A surface that mixes greasy helices with the exposed edge of a β-sheet poses two chemical problems at once. The nonpolar side chains need covering with something of matching shape, while the sheet's backbone needs hydrogen-bond partners in the right register. This site on a bacterial acyl dehydratase has both features, with charged and polar residues around its rim.

The target sequence: MVGKAGEPRTAATPISAARIQLFAAMVRDGNRSYWDAEFARQRWGGLLAPPALLMGWLVPPPWQPGGRPPTASLALRVPLPGTTFINAANVVEFLHPILEGDRLTAIEELVSVSPEKRTRLGAGHFVETLETYRRQDGAVVAMSRNTLFRFTPESLP

The starting design, a 66-residue minibinder: DDFDEFLEFFSEEARDLIRQLRRIGEEFQKKHSKSFRFKFEVKSKNGFNAEEIQELFDEFLSHFLR

The predicted pose of the binder on its target:
């Protein structure tokens, strides 16, 4: 499975000012790039998506006609015995600004699966994935490297 | 500051993540480059993924709309 890519996932909606500003409000971020459309247009070409919200743009609505699409990472689809997981680390890197009106598509690749490791959480495997985000014109705008530990909790009933 | 009081509406887990996200925004605001390059890391014992971001929004909206 290492080196395999998952199905492309495209955001259900374009990036909206409402969601940009809801996120900025939640973290109390007053950056004019999120709040002042004219400033943002002059600086970036449009209202800016906060970098920390990257992964949130791909979350499908809780319900939609035809059902909610699956969202499980390739890391959870690797055939491993662990029934539980934690995310150990996530590193995100941006190459271009992402703006209101952009529609993102992400493709995830399985980078590595460790041998079994024994930790205080139990025995398991570290799984590394790389998710590449592209805007509607195909340009790569960001990459997210995630490390997830799949394991069976030591104290299950 | 009233930000700490605001955070009391959130679970302890969510508070930690919100603080990290705010720090990322503060680091981003310090950038002055004409070419967009930005990198950040989130470390979370409970996980950080798309579903956790949605859970933060849900928790925030439940308090905002009361």
């Amino acid at each position: 499975m290492v080196g395999k890519a998952g199905e492309p996932r495209t955001a259900a909606t374009p990036i909206s000012a409402a969601r940009i500003q809801l996120f900025a409000a939640m973290v109390r971020d007053g950056n004019r790039s999120y709040w002042d459309a004219e400033f943002a247009r002059q600086r970036w070409g449009g209202l800016l998506a906060p970098p920390a919200l990257l992964m949130g743009w791909l979350v499908p609505p809780p319900w939609q006609p035809g059902g909610r699409p699956p969202t499980a990472s390739l890391a959870l689809r690797v055939p491993l015995p662990g029934t539980t997981f934690i995310n150990a680390a996530n590193v995100v890197e941006f190459l271009h600004p992402i703006l209101e009106g952009d529609r993102l598509t992400a493709i995830e690749e399985l980078v590595s699966v460790s041998p079994e490791k024994r930790t205080r959480l139990g025995a398991g495997h570290f799984v590394e994935t790389l998710e590449t985000y592209r805007r509607q014109d195909g340009a790569v705008v960001a990459m997210s490297r995630n490390t997830l530990f799949r394991f069976t909790p030591e104290s299950l009933p | 500051d009233d930000f700490d009081e605001f955070l009391e509406f959130f679970s302890e887990e969510a508070r930690d993540l919100i603080r990290q996200l705010r720090r990322i925004g503060e680091e981003f605001q310090k950038k002055h480059s004409k070419s967009f390059r930005f990198k950040f890391e989130v470390k979370s014992k409970n996980g950080f993924n798309a579903e956790e971001i949605q859970e933060l929004f849900d928790e925030f909206l439940s308090h905002f709309l009361r």

The binder lays a strand along the target's N90 to F94 and sets three helices against the surrounding surface. Each variant is compared with the parent sequence, meaning the best design up to that point. All structures and effects on binding here come from computational prediction, with nothing measured.

## Variant 1: F60Y

F60Y sharply reduces predicted binding. In the parent sequence, F60 on the binder's third helix rests against the target's L22, A25 and M26. Tyrosine adds a hydroxyl near this nonpolar patch, which might be awkward to accommodate in this design. The variant has no reliably placed complex, however, so there are no new contacts to check that idea against.

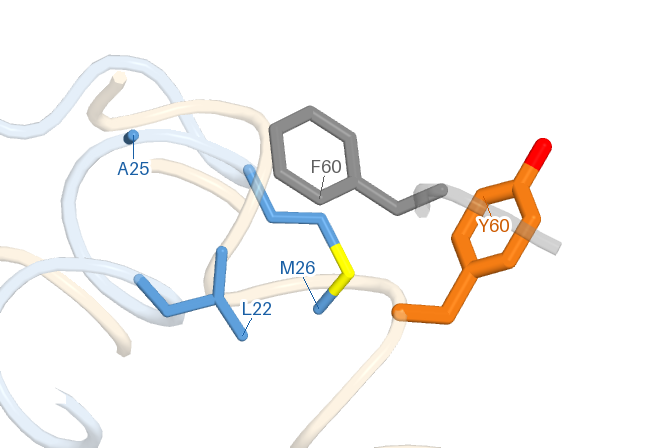
F60Y overlaid on the parent's pose, with the old side chain in gray, the new one in orange and target residues L22, A25 and M26 in blue. Each close-up shows one of several predicted models, with close polar atoms joined by dashes; only those that persist from model to model count as bonds in the text.

## Variant 2: R22H and E41L

With R22H and E41L together, predicted binding is essentially unchanged. The binder's R22, in the second helix, only grazes the target's V27 and R28, whereas histidine hydrogen-bonds to their backbone and leans on R28. On the binder's strand, leucine touches the target's V91 just as glutamate did. Binder I24 meanwhile loses the target's A52, so the pair may simply trade one contact for another.

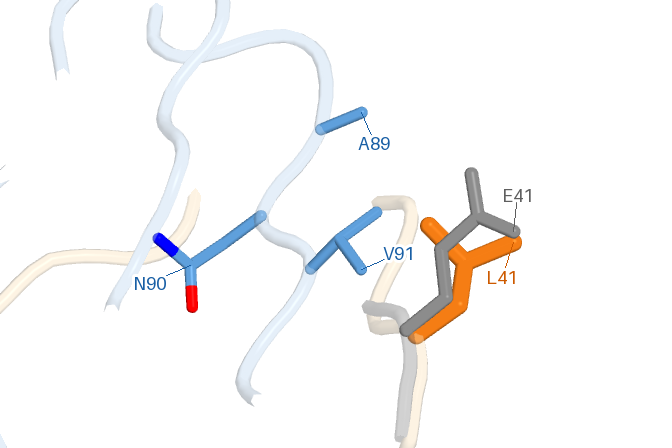
E41L beside target residues A89, N90 and V91.

## Variant 3: Q29N and E41S

Pairing Q29N with E41S improves predicted binding. Q29, in the binder's second helix, merely lies against the target's N31. Asparagine, one carbon shorter, keeps that contact and hydrogen-bonds to the target's D29 and N31, while serine at binder position 41 still touches the target's V91.

A better-placed amide is an appealing explanation, but neither mutation is tested alone. Both enter the parent sequence.

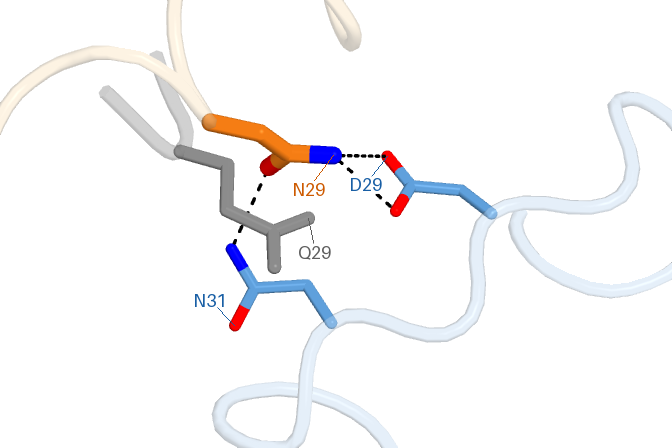
Q29N with target residues D29 and N31.

## Variant 4: V42L

V42L leaves predicted binding about where it was. This binder strand residue pairs with the target's N90 through a backbone hydrogen bond, and leucine does the same. Since that bond does not involve the side chain, an extra carbon plausibly has little to offer. Valine stays.

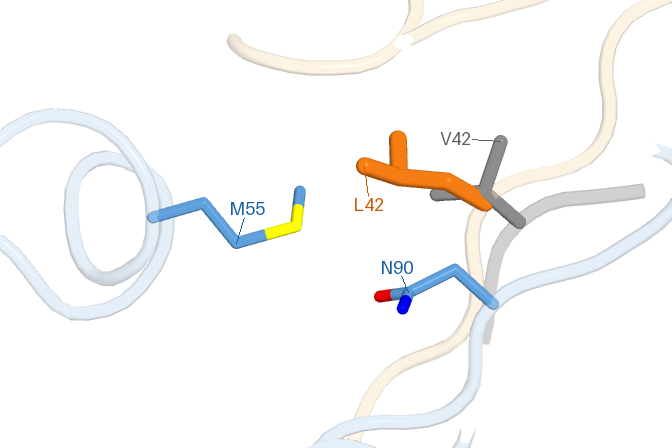
V42L near target residues M55 and N90.

## Variant 5: S33D

Predicted binding holds steady with S33D. The serine sits in the binder loop before the strand, at the edge of contact with the target's R43. Aspartate next to arginine suggests a salt bridge, but the model shows only a hydrogen bond involving backbone. Small gains and losses elsewhere may cancel, and the mutation is not kept.

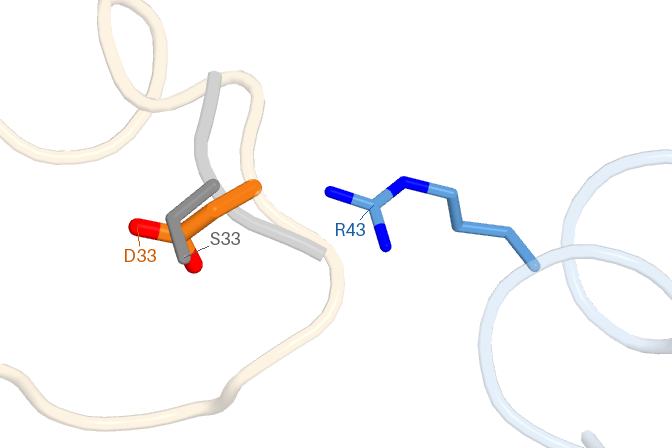
S33D and the target's R43.

## Variant 6: V42T

V42T makes no appreciable difference to predicted binding. Threonine has valine's branched shape, with a hydroxyl replacing one methyl, and it preserves the backbone bond to the target's N90. Taken with the leucine result, this suggests that strand pairing matters more here than side-chain polarity.

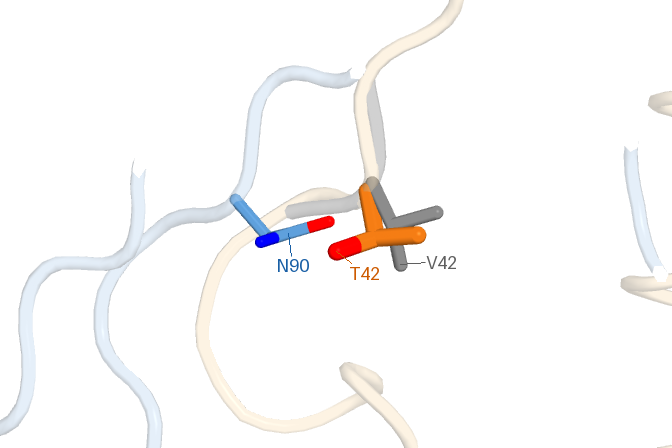
V42T next to the target's N90.

## Variant 7: E51D

After E51D, predicted binding is much the same. E51 on the binder's third helix forms a salt bridge with the target's R68. The shorter aspartate loses it and only brushes the target's T71. Salt bridges at a rim compete with water and often contribute little, which may be the case here. The parent sequence retains glutamate.

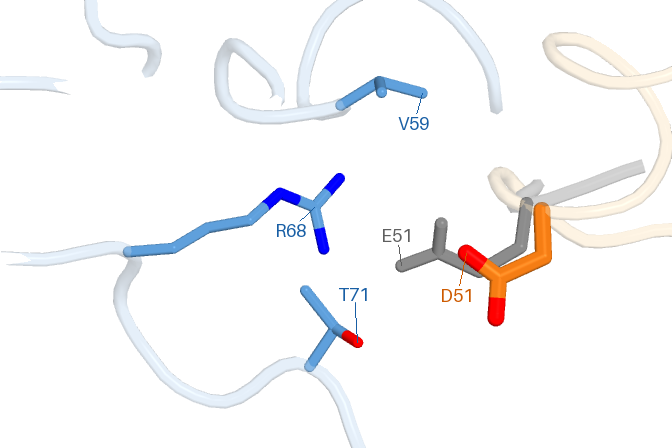
E51D among target residues V59, R68 and T71.

## Variant 8: F28N

F28N causes a large reduction in predicted binding. From the binder's second helix, F28 fits against the target's W44, L48 and P51. Asparagine finds no stable contact, the binder shifts, and the backbone bond between binder V42 and target N90 disappears. The ring appears to be an anchor that a small polar amide cannot replace.

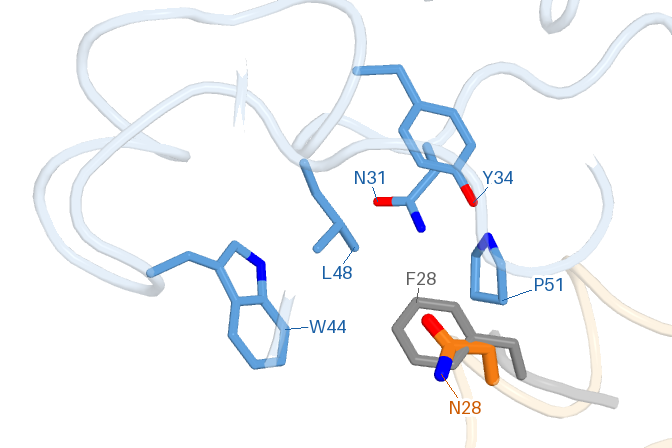
F28N with target residues N31, Y34, W44, L48 and P51.

## Variant 9: L56K

Predicted binding is reduced by L56K. The leucine, on the binder's third helix, covers the target's M26, which lysine hardly reaches. The neighboring binder residue F57 also loses the target's L53. A flexible, charged side chain probably favors water over the methionine, loosening the packing of this helix.

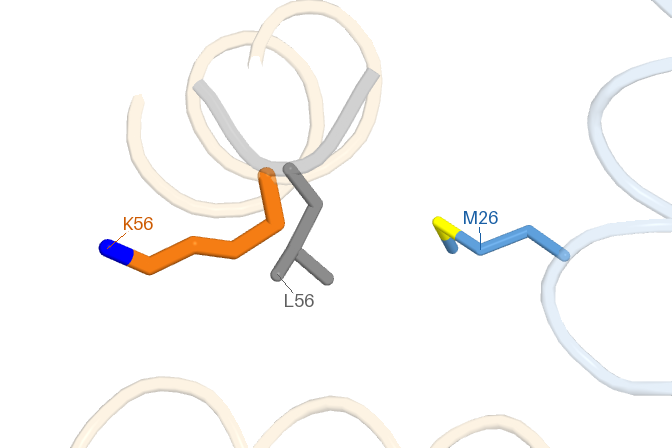
L56K beside the target's M26.

## Variant 10: F40Y

F40Y improves predicted binding. F40, in the middle of the binder's strand, touches the target's P51, A52, V92 and F94 and bonds to the backbone of V92. Tyrosine keeps that bond and the packing on V92 and F94, but gives up P51 and A52.

The hydroxyl gains no evident partner on the target, so the local contacts do not explain the result. A subtle reseating may help, since the binder's I18, L21 and R22 all pick up the target's V27. Y40 is carried forward.

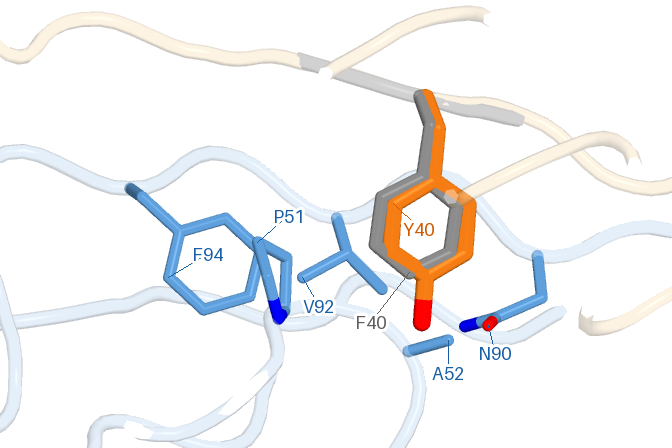
F40Y among target residues P51, A52, N90, V92 and F94.

## Variant 11: F6Y

With F6Y, predicted binding is improved. F6, on the binder's first helix, lies against the target's M26 and R28. Tyrosine stays on R28 and exchanges the M26 packing for a hydrogen bond to that residue's backbone. The ring likely holds the hydroxyl where it can satisfy a polar backbone group, and Y6 joins the parent sequence.

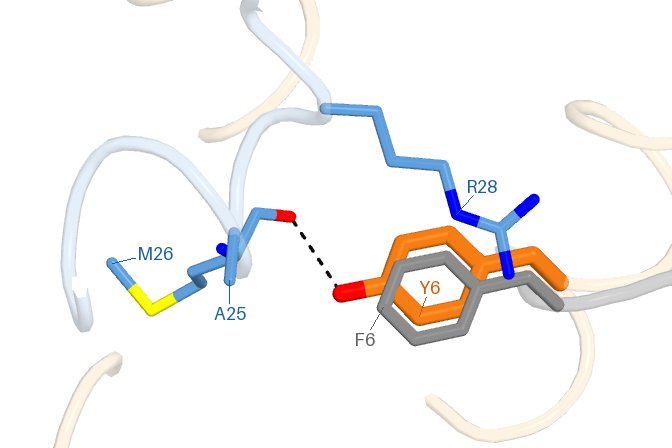
F6Y with target residues A25, M26 and R28.

## Variant 12: F36M and A50Y

Combining F36M with A50Y greatly reduces predicted binding. The binder's loop residue F36 nestles among the target's W44, L48, F94, H96 and P97, while methionine makes only a glancing contact with F94. On the binder's third helix, A50 touches the target's M55, and tyrosine extends to V59 too.

The binder moves, losing its backbone bonds to the target's A88 and N90. The missing ring, the added bulk or both could be responsible.

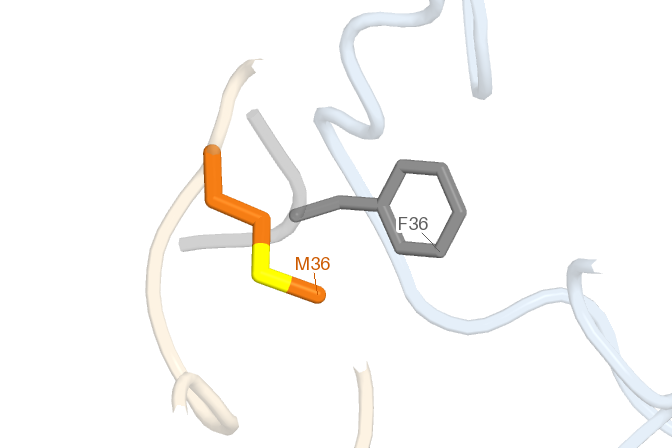
F36M, with the old binder overlaid on the new pose and no target residue close enough to draw.

## Variant 13: F28Y and L61N

Predicted binding is far lower with F28Y and L61N, and no dependable binding pose emerges. The parent sequence has F28 against the target's W44, L48 and P51, and L61, on the third helix, against the target's L22. Both mutations bring polar groups into nonpolar contacts, a plausible cost, though their effects cannot be separated.

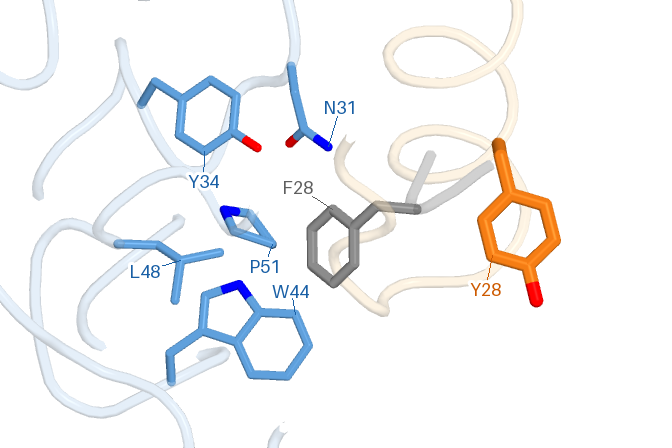
F28Y overlaid on the parent's pose, near target residues N31, Y34, W44, L48 and P51.

## Variant 14: F28A and E51Q

F28A with E51Q reduces predicted binding severely, again leaving the binder's placement uncertain. Alanine removes the ring that meets the target's W44, L48 and P51. Glutamine removes the charge from binder E51, which pairs with the target's R68 and hydrogen-bonds to T71. Because E51D was tolerated and F28N was not, the lost ring is the likelier cause, although this pair cannot prove it.

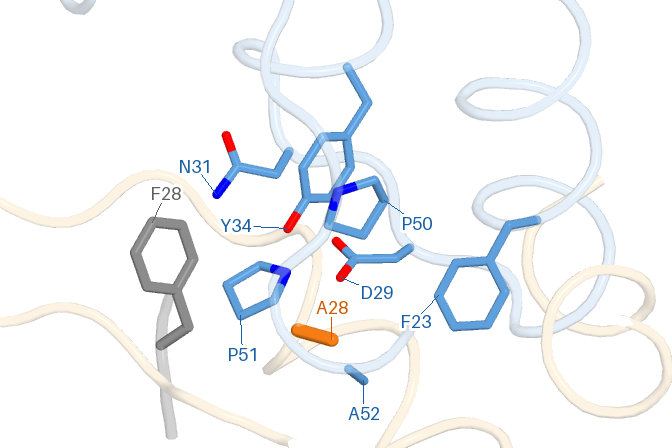
F28A overlaid on the parent's pose, with target residues including F23, Y34, P51 and A52.

## Variant 15: Y6E and A50I

Y6E and A50I together bring a steep reduction in predicted binding. Glutamate gives up the tyrosine's ring packing and its bond to the backbone of target M26. It forms a salt bridge with the target's R28, but binder D2 loses its own, and binder I18 and L21 leave the target's V27.

Isoleucine at binder position 50 reaches the target's V59 as well as M55, as tyrosine did. Both larger residues appear only alongside the loss of an aromatic elsewhere, so crowding remains just a possibility.

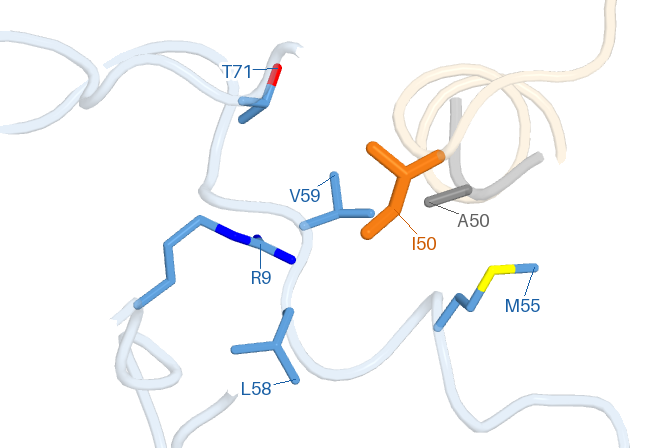
A50I with target residues including M55, L58, V59 and T71.

## Variant 16: G47V

G47V improves predicted binding. In the binder loop after the strand, glycine scarcely meets the target's N87. Valine rests on the target's N87, A89 and N90, and binder V42 now packs against N90 too. The new side chain seems to fill vacant space at the end of the strand pairing, and it may also stiffen the loop. V47 becomes part of the parent sequence.

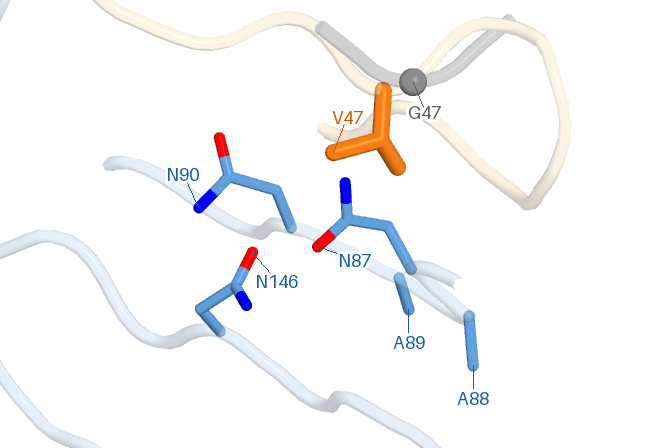
G47V against target residues N87, A88, A89, N90 and N146.

## Variant 17: R37L and F60Y

R37L combined with F60Y leaves predicted binding roughly unchanged. In the binder loop leading into the strand, leucine touches the target's L95 as arginine did. Y60 keeps the target's L22 and M26 but loses A25, and the salt bridge from binder E51 to target R68 lapses.

F60Y was very damaging in the starting design, so its cost evidently depends on context. The mutations adopted since then, or R37L itself, may cushion it. Neither change is kept.

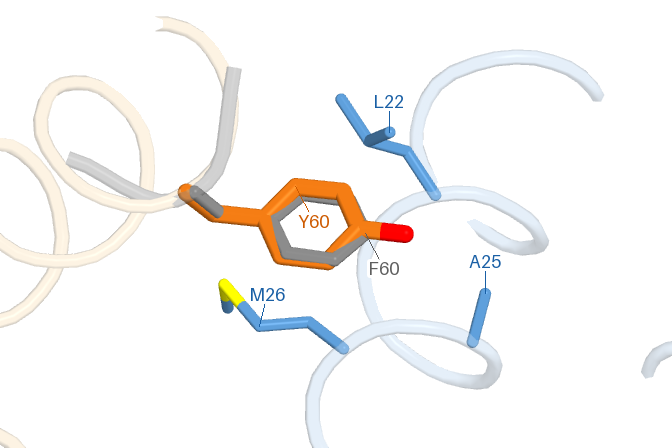
F60Y with target residues L22, A25 and M26.

## The resulting design

The best design is variant 16, carrying F6Y, Q29N, F40Y, E41S and G47V. Its predicted binding is greatly improved over the start, and its interface is modelled with confidence.

Its sequence: DDFDEYLEFFSEEARDLIRQLRRIGEEFNKKHSKSFRFKYSVKSKNVFNAEEIQELFDEFLSHFLR

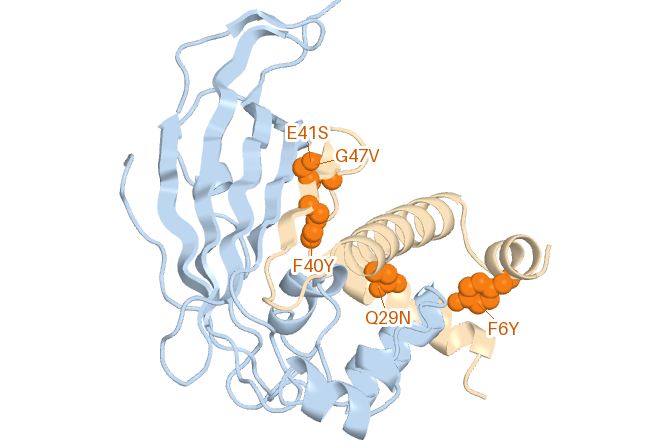
The final complex, with the target in pale blue, the binder in pale orange and side chains that differ from the start as orange spheres.

## What this target wants

The predictions favor a binder strand paired with the target's backbone at N90, V92 and F94, flanked by nonpolar packing. Phenylalanine at binder position 28, against the target's W44, L48 and P51, is the clearest anchor. Binder F36 shares that patch and looks worth keeping, though it was never changed alone. On the third helix, L56, F57, F60 and L61 cover the target's surface from L22 to M26.

Around this core, the predictions favor tyrosine at binder position 6 to reach the backbone of target M26, tyrosine at 40, and valine at 47 to fill the space by the target's N87 to N90. Asparagine at 29 and serine at 41 are favored as a pair. Binder positions 33, 42 and 51 tolerate the modest changes tried.

The changes to avoid, by these predictions, are removing the ring at binder position 28 and putting lysine at 56. Tyrosine at 60 is risky, and extra bulk at 50 has no support. A new salt bridge or hydrogen bond does not by itself assure better predicted binding, so polar contacts are best added with the nonpolar packing left intact.